# Side-chain changes in a minibinder against a bacterial response regulator

An isoleucine on an exposed strand, flanked by helices, marks the binding site on the target, a DNA-binding response regulator from the Terrabacteria group. The starting design, an 86-residue minibinder, laid its fourth strand along this strand and its first helix against the neighboring surface.

Target sequence: MGDTVIRVLLNVSSPALRAGLSALLASDDEIRVINPSPEDIDEADVVLTSASYASSPTDEAGVPPSAGILFLSDDPLNVREMRRAHRAWGVLPTDASAEELTAAVHALSQGLIVGTAALLFESEDEPLERGPLTERESEVLGLLAKGLANKQIAAALGISEHTVKFHVSSIYTKLNVTNRAEAVSEGLRGGWIAL

Starting binder: MSRFDDLRPVEIELPTSDDRRFSLVALRDDNTVRLFLGGGSSPVIVLAMPFDSDDFDEAFDALERFFERRFPDLAPPVEELRRRFR

All structures and binding effects were computed, and none was tested experimentally. Each round modified the best design so far and was compared with it; substitutions always refer to the binder.

## 1. N31G/P43R/D55S

This variant ranked about level with the start and was not kept. On strand 4, R43 packed against target P93 and formed salt bridges with target D95 and E100, where proline had made no steady contact. However, the pose shifted and binder L63 left target L112, possibly offsetting that gain. Positions 31 and 55 stayed off the interface.

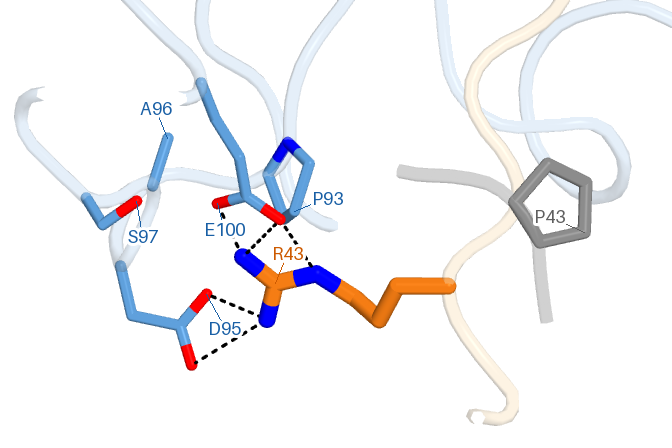
P43R near target P93, D95 and E100, with the old side chain gray, the new one orange and target residues blue. Here and below, any dashes link polar atoms that lie close in one sampled model; the text counts only contacts that most of the models share.

## 2. R20H/F71W

Predicted affinity was essentially unchanged, so the starting design remained. Histidine gave up the salt bridge from loop residue R20 to target E99, and tryptophan lost F71's faint contact with the same residue. Neither interaction appeared essential.

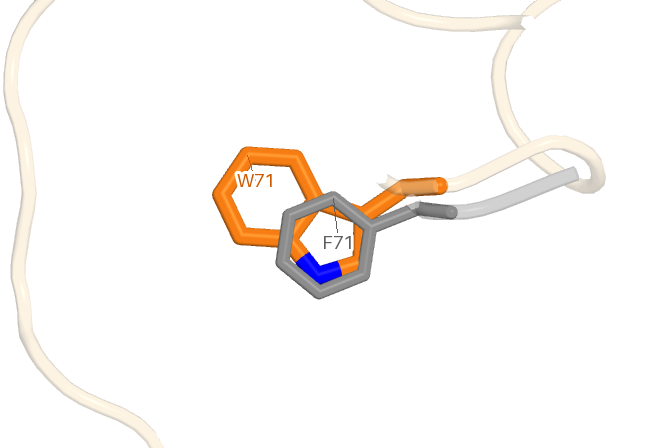
F71W, with no target residue close enough to be drawn.

## 3. L47V/R69K/R70H

These substitutions ranked lower and were discarded. On strand 4, L47 had packed against target V114. On the helix, R69 had engaged target T4, I6 and E30, while R70 had hydrogen-bonded to target T102 and lain against A103 and H106. Lysine and histidine lack arginine's reach and hydrogen-bonding range, but the variant could not be placed reliably enough to test that explanation.

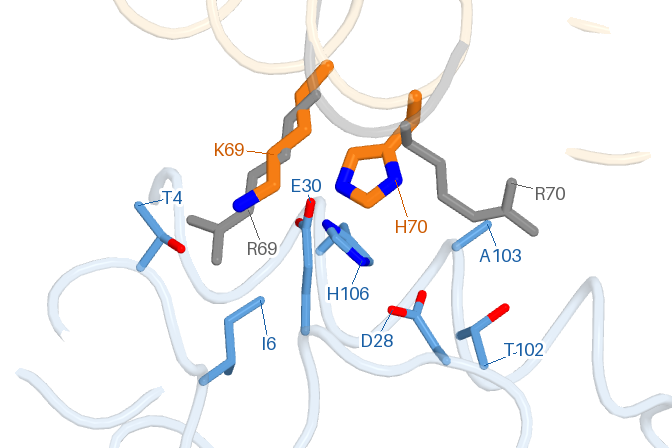
R69K/R70H near target E30, T102 and H106.

## 4. L27D/P43R/A48E

Predicted affinity rose, making this the best design so far. E48 retained alanine's backbone hydrogen bond and packing with target I113 and added a salt bridge to target R83. R43 again reached target D95 and E100, binder L47 gained contact with target A107, and D27 made no steady contact. Since P43R had brought no net gain in round 1, the new charge pair at position 48 was a plausible contributor, although it was not isolated.

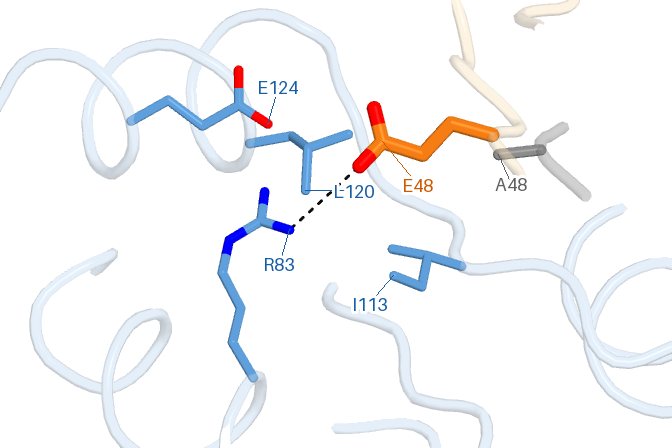
A48E near target R83 and I113.

## 5. E58Q/R65Y

The pair ranked far lower and was dropped. Both positions lay on the helix, where E58 had no steady partner and R65 hydrogen-bonded to and packed against target Q110. A rigid aromatic ring may have been unable to reproduce that flexible polar contact, but the new binding pose was uncertain.

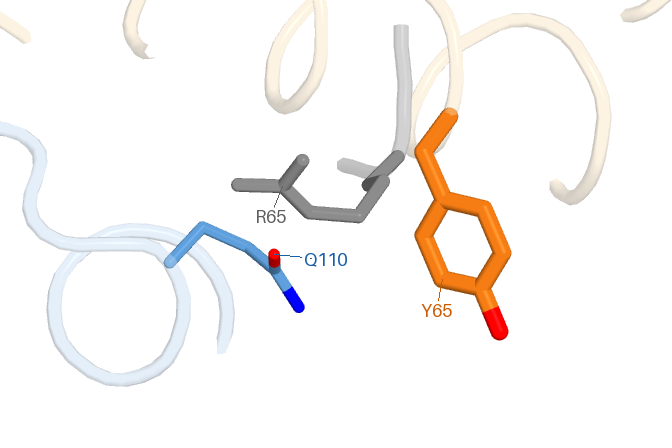
R65Y near target Q110.

## 6. N31H/V46L

Predicted affinity fell sharply, and the round 4 design stood. N31 had been off the interface, whereas V46 paired its backbone with target G115 and packed against target A117, L120 and F121. Leucine is longer and less inclined to form strands, so it may have disturbed this fit. No dependable pose emerged to confirm it.

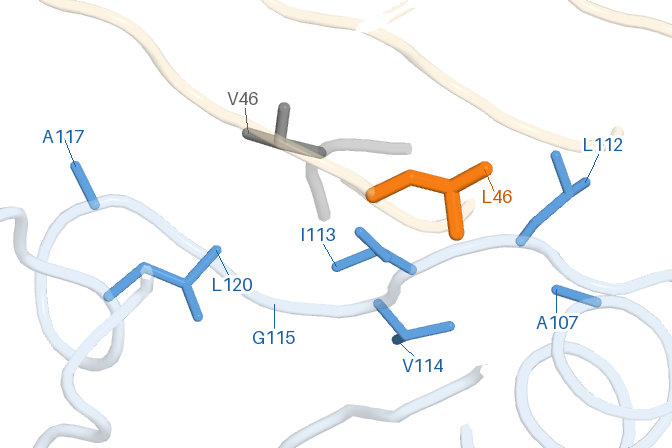
V46L near target G115, A117 and L120.

## 7. G40A/L47V

This combination ranked higher and was carried forward. V47 kept leucine's contacts with target A107 and V114 and added L112, while A40 on strand 3 had no steady partner. A compact, beta-branched side chain probably suited the paired strand. The result also suggested that the helix substitutions were responsible in round 3, although the background differed.

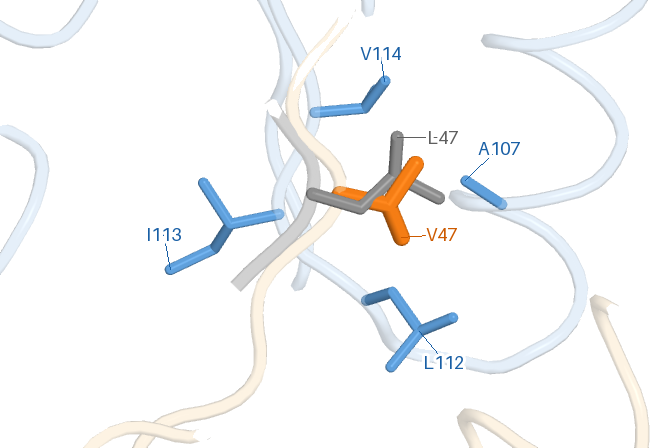
L47V near target A107, L112 and V114.

## 8. R43E/R69Y/R70L

With these arginines replaced, predicted affinity was lower and the variant was rejected. E43 lost the salt bridges to target D95 and E100, as expected for an acid facing acids. Y69 retained only packing on target H106, giving up the bonds to target T4 and E30. L70 could not hydrogen-bond to target T102 and merely grazed A103. Any of these losses could have mattered.

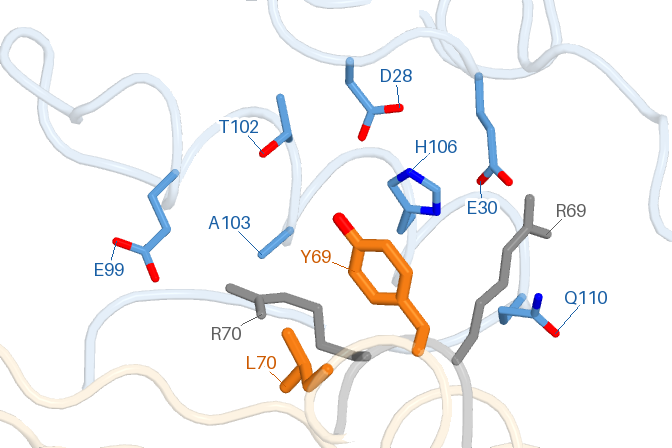
R69Y/R70L near target E30, T102, A103 and H106.

## 9. L7R/P9R/D29L

The variant ranked higher and became the best design so far. None of these positions, in loops and strand 1, contacted the target steadily before or after. As the pose shifted, binder V44 gained packing on target A117, while binder P50 and R69 left target I113 and I6, respectively. The contacts did not clearly explain the improvement.

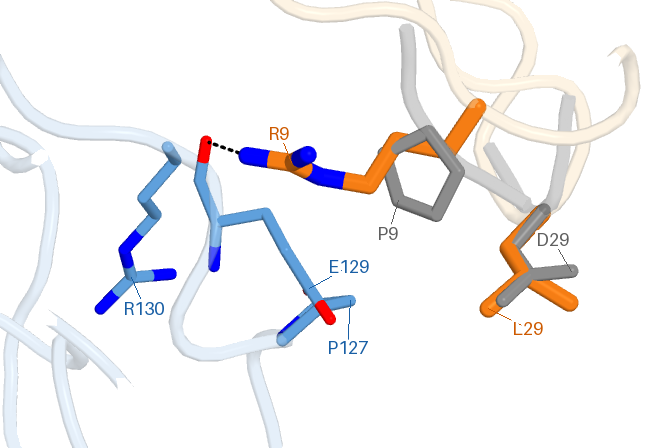
P9R/D29L with target P127, E129 and R130.

## 10. F36E/V44F

A large drop in predicted affinity ruled out this pair. V44 had packed on target A117 and hydrogen-bonded to its backbone; phenylalanine lost that bond and only brushed the area. On strand 3, E36 lost a faint contact with target F121, as neighboring binder R34 lost its packing there. The bulky ring may have loosened the strand pairing, and the new acid was a poor match for a nonpolar surface.

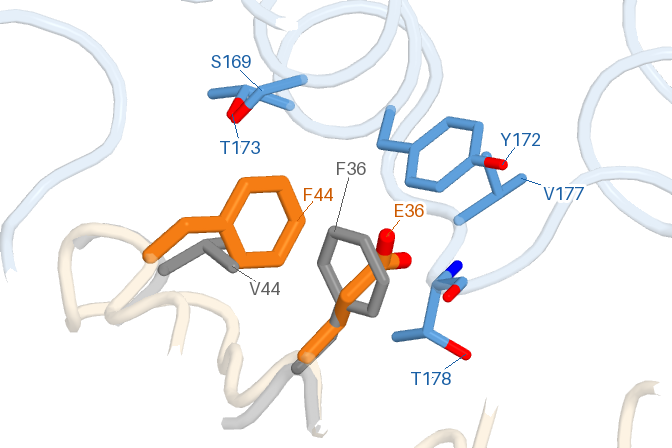
V44F/F36E with target S169, Y172 and T173.

## 11. S23L/A62T

This variant ranked lower and was set aside. On the helix, T62 packed against target Q110 and L112, which alanine had only grazed, while position 23 stayed off the interface. Other contacts formed too, although binder R43 left target T116. Added packing was therefore not enough, perhaps because threonine is less favorable in a helix.

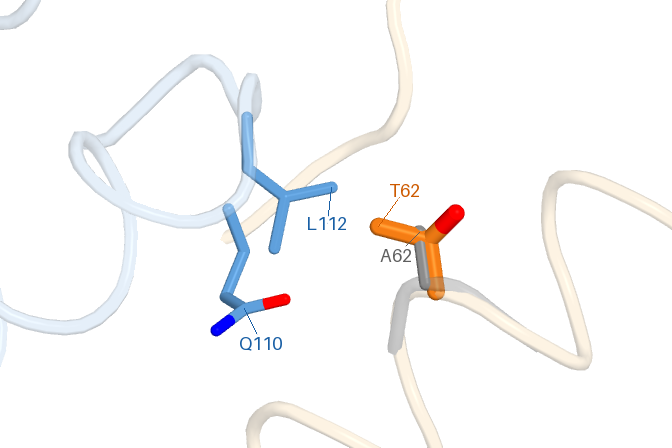
A62T near target Q110 and L112.

## 12. R34E/V46L/R65N

Predicted affinity was much lower, and the round 9 design was retained. R34 had packed on target F121 near the like-charged target R83, so an acid might have relieved repulsion. However, the variant also altered V46 and shortened the side chain that reached target Q110. Its pose was unreliable, and it shared V46L with the steep decline in round 6.

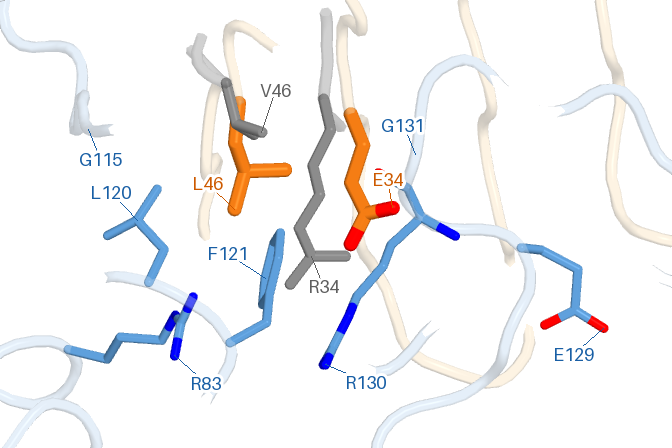
V46L/R34E near target R83, G115, L120 and F121.

## 13. F36E/E48I/F66I

These changes ranked far lower and were not adopted. Isoleucine at position 48 could not preserve the salt bridge to target R83. F66I removed the ring that had rested against target H106, A107 and L112, and F36E again placed charge near target F121. Without a credible pose, the effects could not be separated.

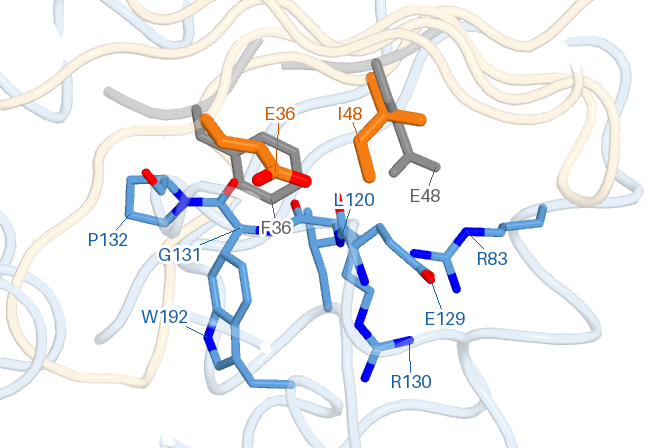
E48I/F36E near target R83 and L120.

## 14. E13R/D27T

Predicted affinity decreased, leaving the best design so far unchanged. Neither strand position had a steady target contact before or after. The pose shifted and binder R43 lost its packing on target T116, but this offered little explanation.

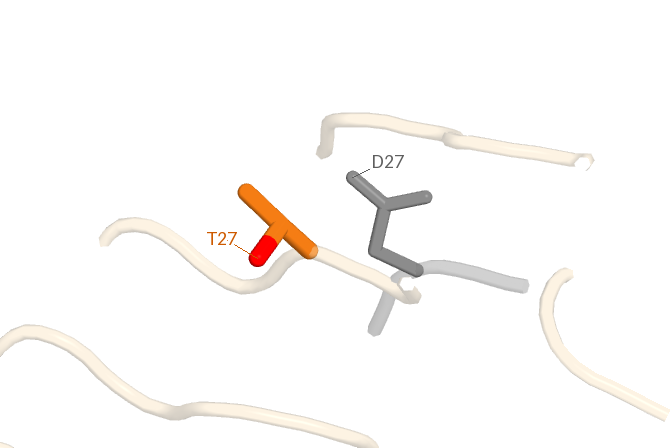
D27T, with no target residue within drawing range.

## 15. D27F/M49Y/R69N

The variant ranked much lower and was discarded. The short, neutral N69 lost arginine's salt bridge to target E30. Y49 packed on target L112 as methionine had, F27 made no steady contact, and binder I45 left target T116. The lost charge pair may have contributed, as may strain from the new aromatic residues.

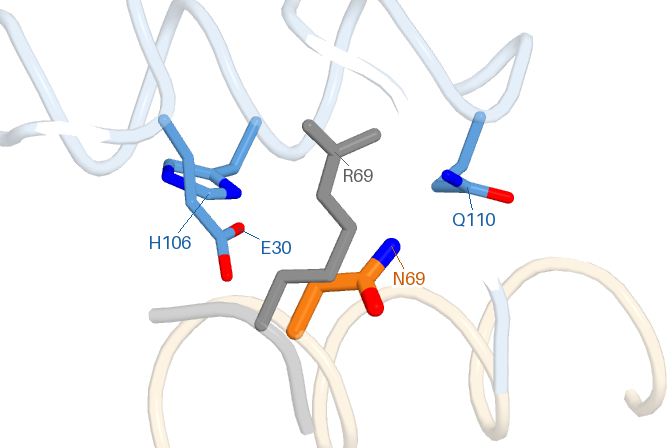
R69N near target E30, H106 and Q110.

## 16. D6S/R21P

Predicted affinity was higher, and both substitutions were kept. Neither loop position contacted the target steadily in either form. In the shifted pose, binder A40 made a backbone hydrogen bond to target E100 and binder R70 packed on target T102, while R43 left target T116. The benefit was probably indirect, perhaps through proline stiffening its loop.

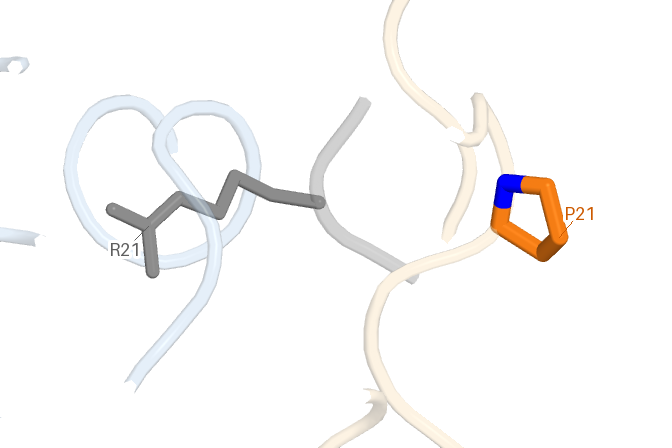
R21P, with no target residue near enough to appear.

## 17. F22M/R43I/V46A

This set ranked far lower and was rejected. M22 lost phenylalanine's packing on target H162, T163 and F166, and I43 traded the salt bridges for packing on target E100 and V114. Strand 4 also slipped by two residues: A46 paired with target I113, while binder V44 took over target G115, L120 and F121. Alanine may have been too small to hold the original register.

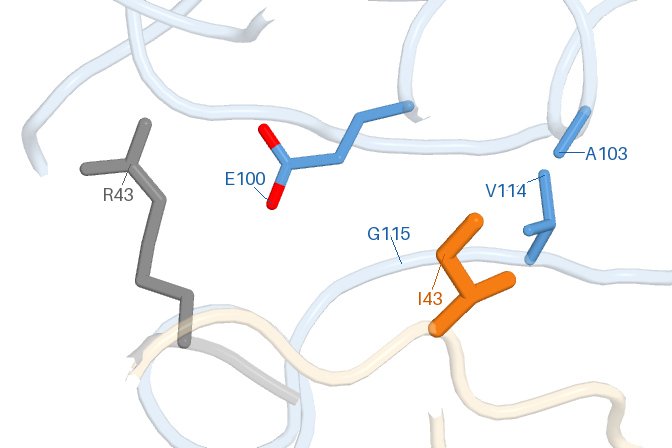
R43I near target E100 and V114.

## The resulting design and the site's preferences

The round 16 design was the overall best, ranking far higher than the start with a confidently predicted interface. It combined the substitutions from rounds 4, 7, 9 and 16.

Final binder: MSRFDSRRRVEIELPTSDDRPFSLVADRLDNTVRLFLGGASSRVIVVEMPFDSDDFDEAFDALERFFERRFPDLAPPVEELRRRFR

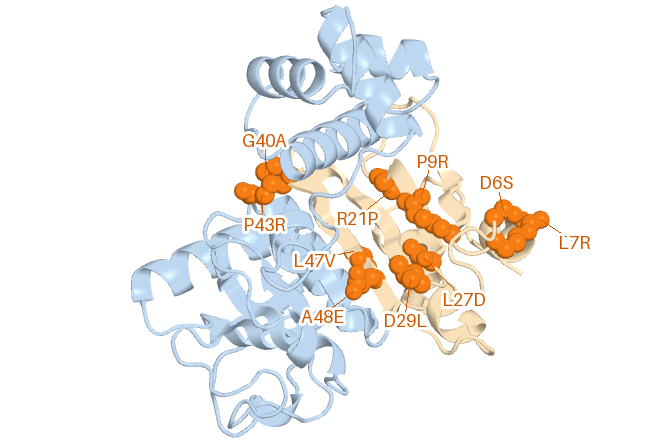
The final complex, with the target pale blue, the binder pale orange and side chains that differ from the start as orange spheres.

The predictions favored a binder strand paired with target I113, G115 and A117, carrying compact valines at positions 44, 46 and 47. Complementary charges flanked it, with R43 facing target D95 and E100, and E48 facing target R83. On the helix, they favored aromatic F66 against target H106, A107 and L112, and long polar arginines at 65, 69 and 70, near target Q110, H106 and T102. Binder F22 and F36 supplied aromatic packing on target F166.

Variants with lower predicted affinity suggested avoiding bulk at 44, either a larger or a smaller residue at 46, acids at 36 and 43, and replacement of the helix arginines. Because substitutions always came in groups, these preferences remained inferences about individual positions.